Student: A glutamate on one of the target's helices lies paired with two arginines from the binder. The target is an anti-sigma factor antagonist from Micromonosporaceae, possibly just one domain, and the binder is a nanobody, numbered sequentially along its chain.

Target: MTDGRWEMSPDLESTAAELSLTVVRDGAEVRVAADGEVDMSTADSLRDCLDELLDQKPEKVVVDLAGVTFLDSSGIATLVRAYNRAINQGAGLNVVNCQANVRRVLELTGLLAVMTEGT

Starting binder: QVQLVESVGGLVQPGDSLRLSCAASGPNVNNYIMAWFRQVPGKEREFVSHIRGKNLLFYADSVEGRFTISRDSAKRTVYLQMNTLAPEDTAAYYCAATRRRSSGWYSPNEYDSWGQGTLVTVSS

Predicted structure:
Amino acid sequence: MTDGRWEMSPDLESTAAELSLTVVRDGAEVRVAADGEVDMSTADSLRDCLDELLDQKPEKVVVDLAGVTFLDSSGIATLVRAYNRAINQGAGLNVVNCQANVRRVLELTGLLAVMTEGT
Amino acid sequence: QVQLVESVGGLVQPGDSLRLSCAASGPNVNNYIMAWFRQVPGKEREFVSHIRGKNLLFYADSVEGRFTISRDSAKRTVYLQMNTLAPEDTAAYYCAATRRRSSGWYSPNEYDSWGQGTLVTVSS
């Protein structure tokens, strides 16, 4: 980070992990696309988003992980929490488009088949 | 008491792009949730897009992949980049704002402040 590198932009780039979330509602299905890294510094943002969407009682939540380059235990816990919450309220939750590294993490934790079934 | 002013819209051809801006003024404008709606004469206002902060973005299914909302907090401005425009996108476009977090973000009734609207016409 060097002064003068940023041209009058208060939306400063950070060396910390960042996560962007894009939500599209299609009737009773809600899709959230995540872009960036899901770790201790960003997992709360994903959790809060998923909680808000589930509060609206959708029939299905689809989490698109195509843009997720890193997923650690905080991210796993967030997805498991959202999945369990969805099931407990009679909805579904699936993940789609996992990159290879994320797919492997989900396989090793036994969650891939559970969270990708029926897609 | 937030005041919202949309940029001038325009007349474009199918397939063209157009960027709308919405300048916000008033106390604490950067704390507001900002949105775009559109209205075809004779119809209700329709949700287009909604932004919270800079990293939580919402879109209507009909514009996803073609429209992008963004925010510049320093300029107190929200943008709507509209790509691959089609005649069906012809409408008056409205900027809207609210401080309330709401499960009904797609509903016009959840927004407290509105711009005057700007016309976008996509010819055939």

How do they meet?

Tutor: All structures and binding effects here are computed, not observed. That glutamate, target Glu52, forms salt bridges with binder Arg52 and Arg101. The binder's CDR2 loop pairs backbone to backbone with a target strand at Leu21 and Val23, while CDR3 reaches target Arg25 and Gln56.

Student: Is binding impaired by mutating leucine 57 to valine and tyrosine 106 to arginine?

Tutor: Yes, severely, the predictions say. Leu57 in CDR2 makes backbone hydrogen bonds to target Leu21 and Val23, and Tyr106 in CDR3 rests against target Arg25. The variant has no reliable placement. Arginine might repel Arg25, but either mutation could be responsible.

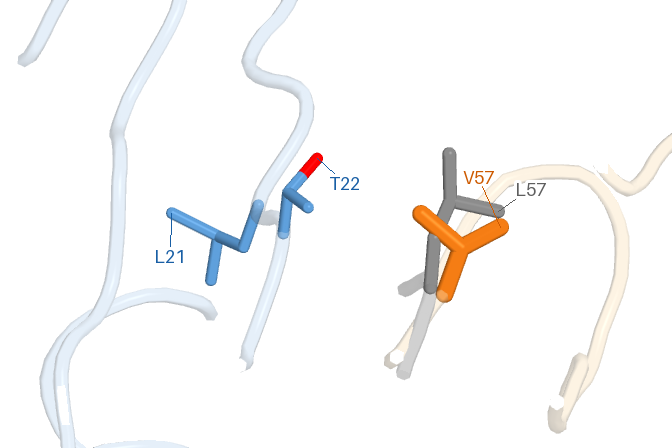
Leucine 57 to valine, overlaid on the earlier pose near target Leu21 and Thr22, with the old side chain gray, the new orange and the target blue. In every panel, a dashed line is a polar contact in that particular model; the text follows the consensus of the predictions, so the two can differ.

Student: Predict which way phenylalanine 58 to tyrosine shifts affinity.

Tutor: Downward; it likely drops. This CDR2 ring still lies against target Val23, and its new hydroxyl bonds to target Glu52. Perhaps that bond fails to repay the cost of taking water away from the hydroxyl.

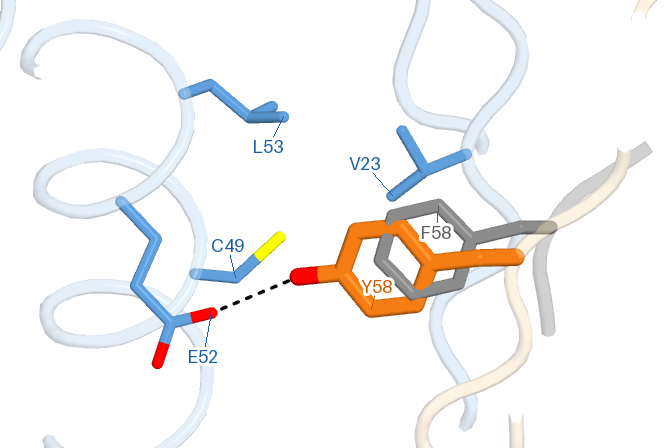
Phenylalanine 58 to tyrosine, with target Val23, Cys49, Glu52 and Leu53.

Student: Hypothetically, would leucine 57 to phenylalanine make binding worse or better?

Tutor: Better, in the model. The backbone bonds remain, and the ring adds packing against target Thr22, plausibly covering more of the strand. This becomes the running best.

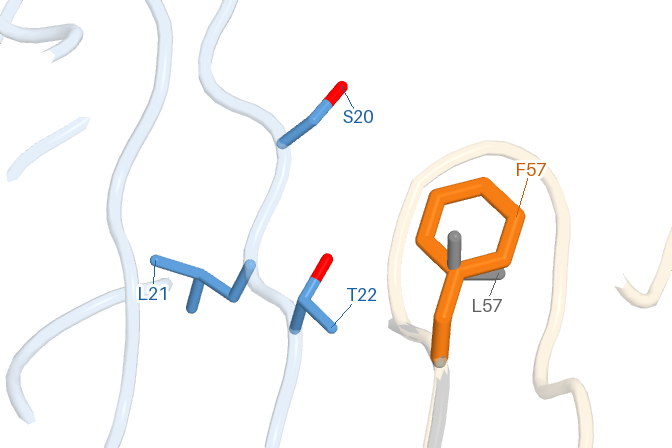
Leucine 57 to phenylalanine, with target Ser20, Leu21 and Thr22.

Student: Does asparagine 28 to glycine impair binding?

Tutor: No, it's predicted to be preserved. Neither residue at this CDR1 position touches the target consistently. The pose shifts and binder Trp105 meets target Val23, but without a clear benefit, so Asn28 stays.

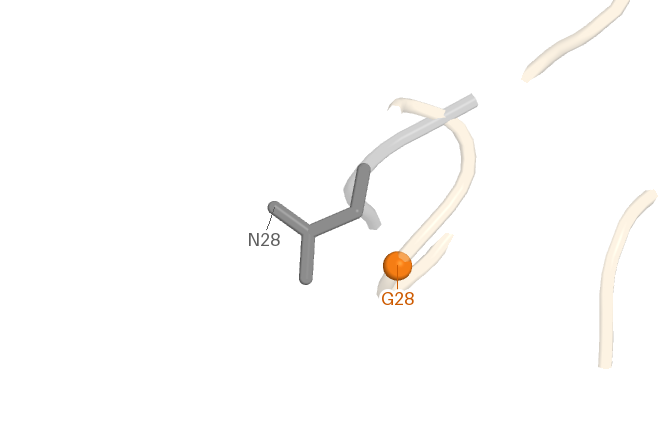
Asparagine 28 to glycine, with the old binder overlaid on the new pose and no target residue nearby.

Student: Which way does asparagine 55 to isoleucine move affinity?

Tutor: Likely far downward. Asn55 in CDR2 packs against and hydrogen-bonds to target Ser20, and its backbone pairs with target Leu21. With isoleucine, no dependable pose emerges. A branched, nonpolar side chain may not suit the loop's shape here.

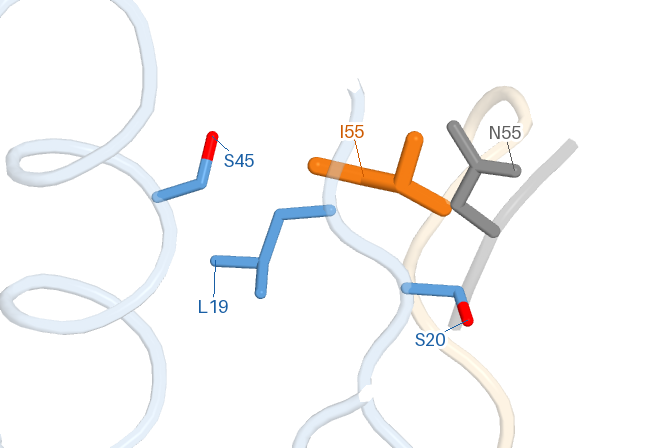
Asparagine 55 to isoleucine, with target Leu19, Ser20 and Ser45.

Student: Would asparagine 55 to tyrosine, with tyrosine 106 to leucine, be worse or better?

Tutor: Much worse, by prediction. The binder finds no convincing position. Both Asn55's hold on the strand and Tyr106's ring against target Arg25 are replaced, so their effects can't be separated.

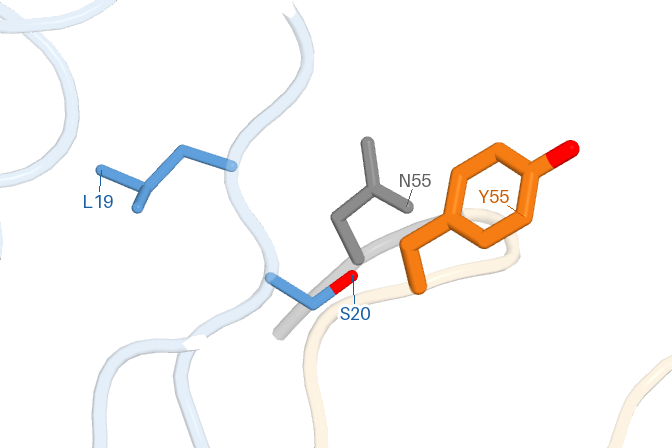
Asparagine 55 to tyrosine, overlaid on the earlier pose near target Leu19 and Ser20.

Student: Is binding impaired by lysine 54 to arginine plus phenylalanine 57 to tryptophan?

Tutor: Yes, it's expected to weaken. Either residue at binder position 54 only grazes target Glu18. Trp57 keeps the backbone bonds but leans on target Ser20 instead of Thr22, and binder Tyr59 gains a backbone bond to target Arg25. The larger ring may fit less well, though the arginine could contribute too.

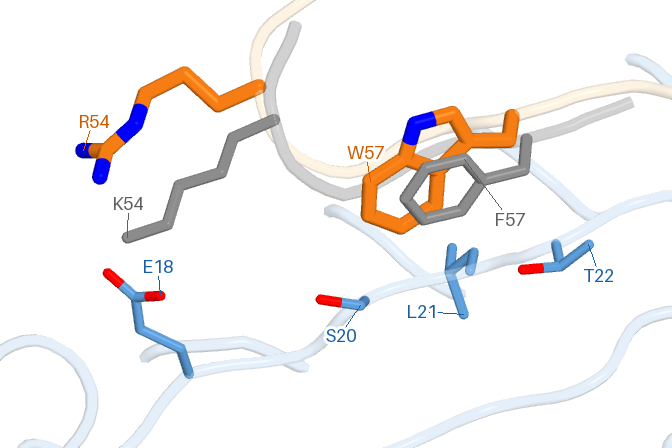
Lysine 54 to arginine and phenylalanine 57 to tryptophan, with target Glu18, Ser20, Leu21 and Thr22.

Student: Predict the shift from asparagine 31 to serine together with glycine 53 to asparagine.

Tutor: Upward; affinity likely rises. Neither position, in CDR1 and CDR2 respectively, has a lasting target contact before or after, and binder Asn55 stops packing against target Ser20. The contacts don't explain the gain. Both mutations join the running best.

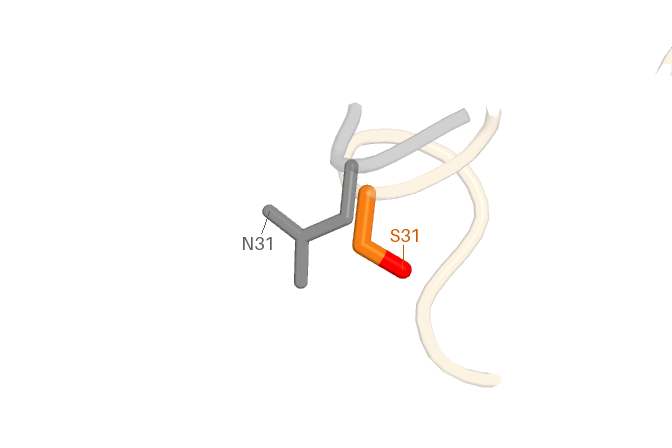
Asparagine 31 to serine, with no target residue close enough to show.

Student: Would tyrosine 59 to phenylalanine make it worse or better?

Tutor: Neither, in the model. Both rings at this CDR2 position cover target Thr22 and keep the backbone bond to target Val23, suggesting the hydroxyl adds little. Binder Lys54 loses a salt bridge it has by now with target Glu18, at no evident cost. Tyr59 stays.

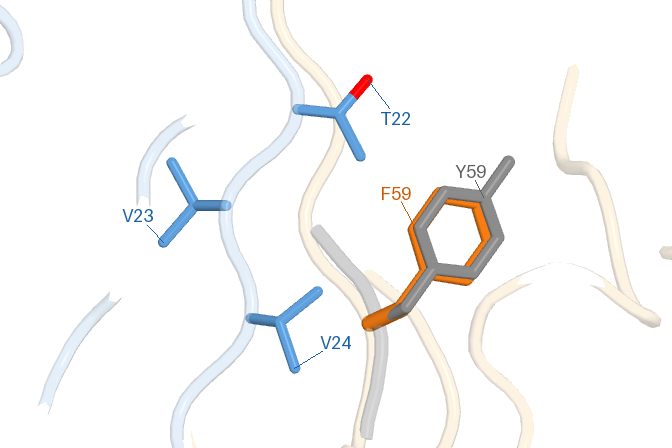
Tyrosine 59 to phenylalanine, with target Thr22, Val23 and Val24.

Student: Does asparagine 55 to glycine impair binding?

Tutor: Yes, the predicted loss is large. Asn55 now rests on target Leu19 and bonds to Ser20 and Leu21, whereas the glycine variant has no trustworthy pose. Since removing the side chain also hurts, bulk alone can't explain this position. Asparagine may both fit the surface and steady the loop.

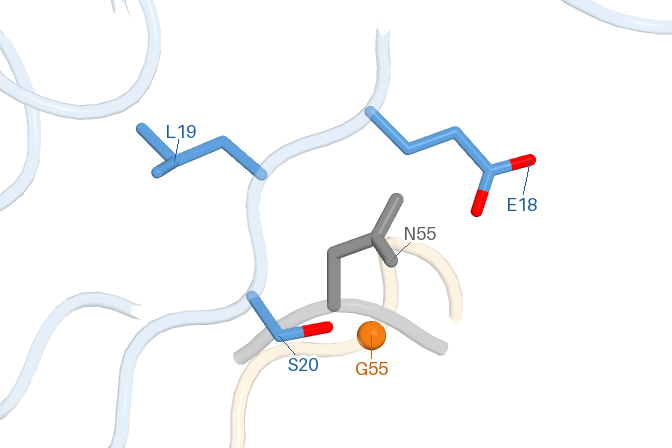
Asparagine 55 to glycine, overlaid on the earlier pose near target Glu18, Leu19 and Ser20.

Student: Which way does isoleucine 33 to proline shift affinity?

Tutor: Likely upward. Neither residue makes a persistent target contact. Proline restricts the backbone and might hold CDR1 in a useful shape, but that is conjecture. Pro33 enters the running best.

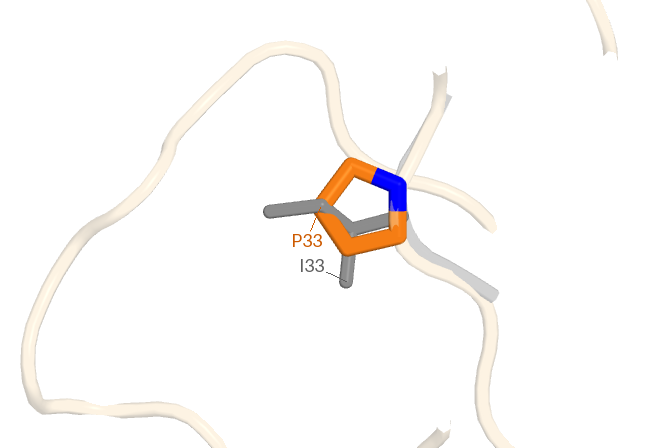
Isoleucine 33 to proline, with the old binder overlaid on the new pose and no target residue nearby.

Student: Hypothetically, is glutamate 110 to serine worse or better?

Tutor: Better, as computed. This CDR3 position has no regular target contact either way, so the cause is unclear. Shedding a negative charge might help near an acidic target. Ser110 is carried forward.

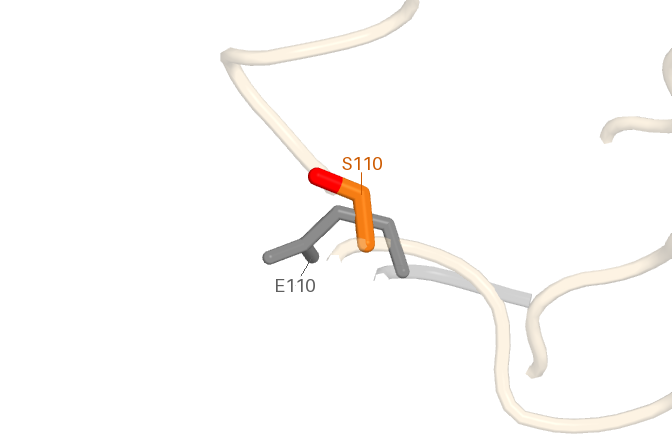
Glutamate 110 to serine, with no target residue close enough to show.

Student: In this newer background, is binding impaired by asparagine 55 to glycine?

Tutor: Yes, predicted binding again falls sharply. This time there is a pose. Glycine keeps the backbone bond to target Leu21 but loses the packing on Leu19, and binder Trp105 comes off target Arg25. Asn55 has no bond to target Ser20 in this running best, so that bond alone can't account for its value.

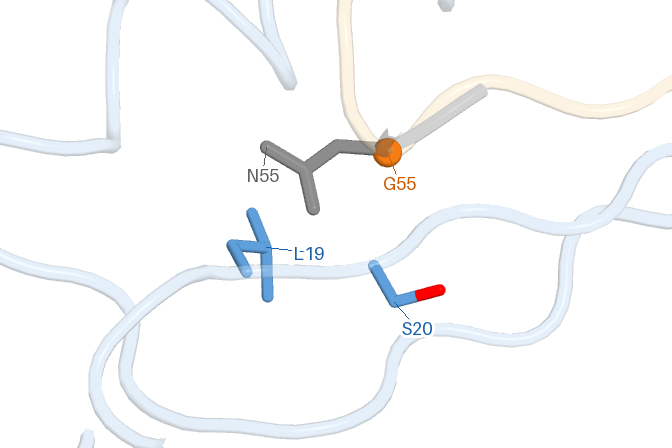
Asparagine 55 to glycine, with target Leu19 and Ser20.

Student: Predict the direction for tyrosine 59 to phenylalanine in this background.

Tutor: Neither direction; affinity is likely unchanged. The packing on target Thr22 and backbone bond to Val23 persist, so the hydroxyl again looks dispensable. The running best keeps tyrosine.

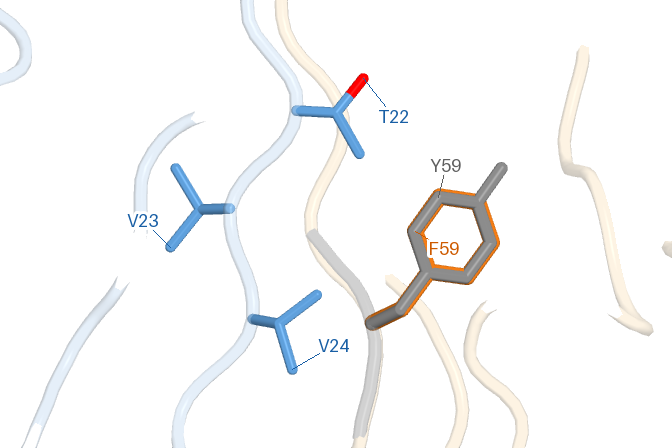
Tyrosine 59 to phenylalanine, with target Thr22, Val23 and Val24.

Student: Would serine 102 to glutamine be worse or better?

Tutor: Neither, by prediction. Ser102 in CDR3 just brushes target Glu52, and glutamine makes no consistent contact. Its neighbor Ser103 loses a hydrogen bond to target Gln56, apparently a cheap loss. Ser102 remains.

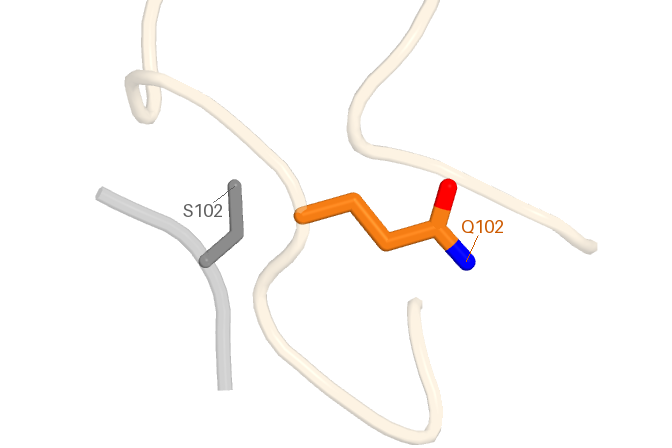
Serine 102 to glutamine, with the old binder overlaid on the new pose and no target residue nearby.

Student: Does serine 103 to arginine impair binding?

Tutor: No, modelled binding holds. Ser103 makes backbone and side-chain hydrogen bonds with target Gln56, while arginine only skims target Asp55 and Gln56. Water may readily replace such bonds. The mutation isn't kept.

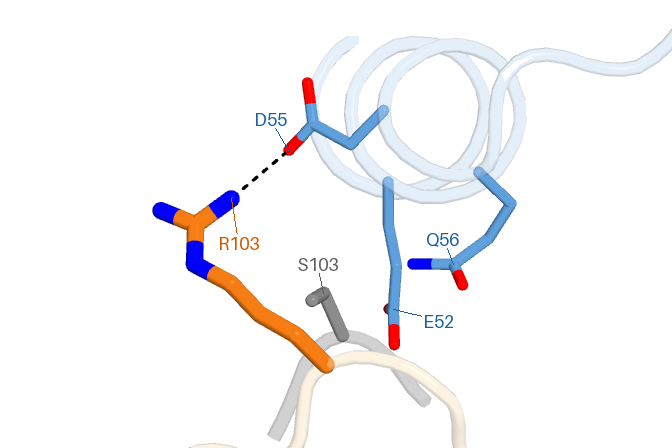
Serine 103 to arginine, with target Glu52, Asp55 and Gln56.

Student: Which way does serine 103 to glycine move affinity?

Tutor: Likely neither way. The bonds to target Gln56 give way to a backbone bond with target Glu52. This position seems tolerant of both long and absent side chains, and serine stays.

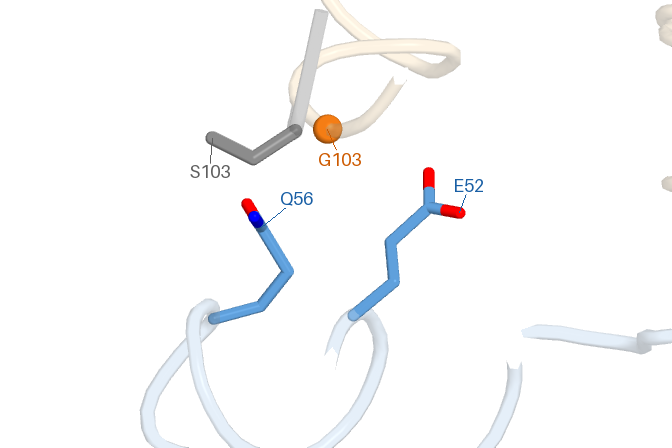
Serine 103 to glycine, with target Glu52 and Gln56.

Student: Would returning phenylalanine 57 to leucine make binding worse or better?

Tutor: Neither, in the model. Both keep the backbone bonds to target Leu21 and Val23, and Phe57 by now lacks its Thr22 packing. With leucine, binder Lys54 regains its salt bridge to target Glu18, and Asn55 its bond and packing with target Ser20. The ring's earlier advantage seems to depend on context. Phe57 stays.

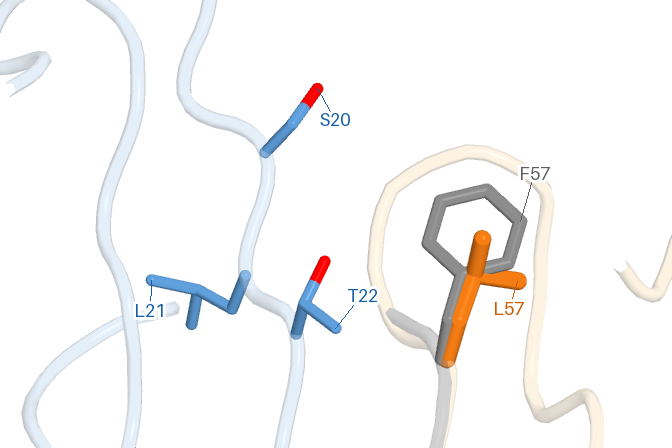
Phenylalanine 57 to leucine, with target Ser20, Leu21 and Thr22.

Student: Which design is best overall?

Tutor: The running best from the glutamate 110 to serine step. It also carries leucine 57 to phenylalanine, asparagine 31 to serine, glycine 53 to asparagine and isoleucine 33 to proline. It is predicted to bind far better than the start, with a confidently modelled interface.

Final binder: QVQLVESVGGLVQPGDSLRLSCAASGPNVNSYPMAWFRQVPGKEREFVSHIRNKNLFFYADSVEGRFTISRDSAKRTVYLQMNTLAPEDTAAYYCAATRRRSSGWYSPNSYDSWGQGTLVTVSS

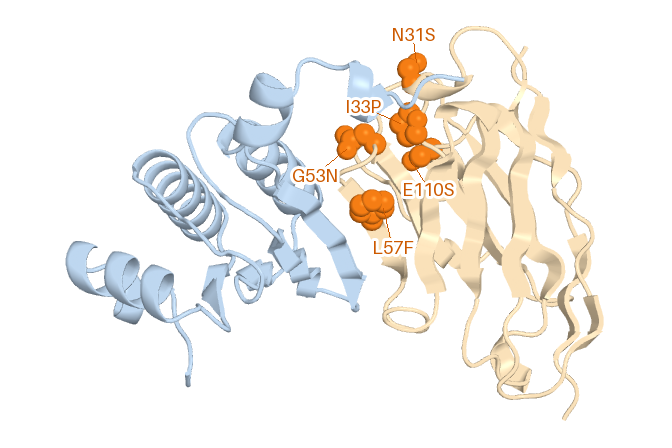
The final complex, with the target pale blue, the binder pale orange and the changed side chains as orange spheres.

Student: So what does this target want from a binder?

Tutor: The predictions favor a CDR2 whose backbone, at positions 55, 57 and 59, pairs with target Leu21 and Val23. They favor asparagine at 55, phenylalanine or leucine at 57, phenylalanine at 58, and either tyrosine or phenylalanine at 59 over target Thr22.

Around this core, binder Leu56 covers target Leu21, and Arg52 pairs with target Glu52. Trp105 spans target Val23, Arg25, Glu52, Leu53 and Gln56, while Tyr106 meets Arg25 and Gln56. None of these four is mutated alone, so their importance is inferred. Positions 102 and 103 look permissive. Away from the contacts, the predictions favor Pro33, Ser110 and the pair of Ser31 and Asn53.

They argue against replacing Asn55 or adding a hydroxyl at 58. Valine or tryptophan at 57, arginine at 54, and arginine or leucine at 106 also warrant caution, though each appears only alongside another mutation.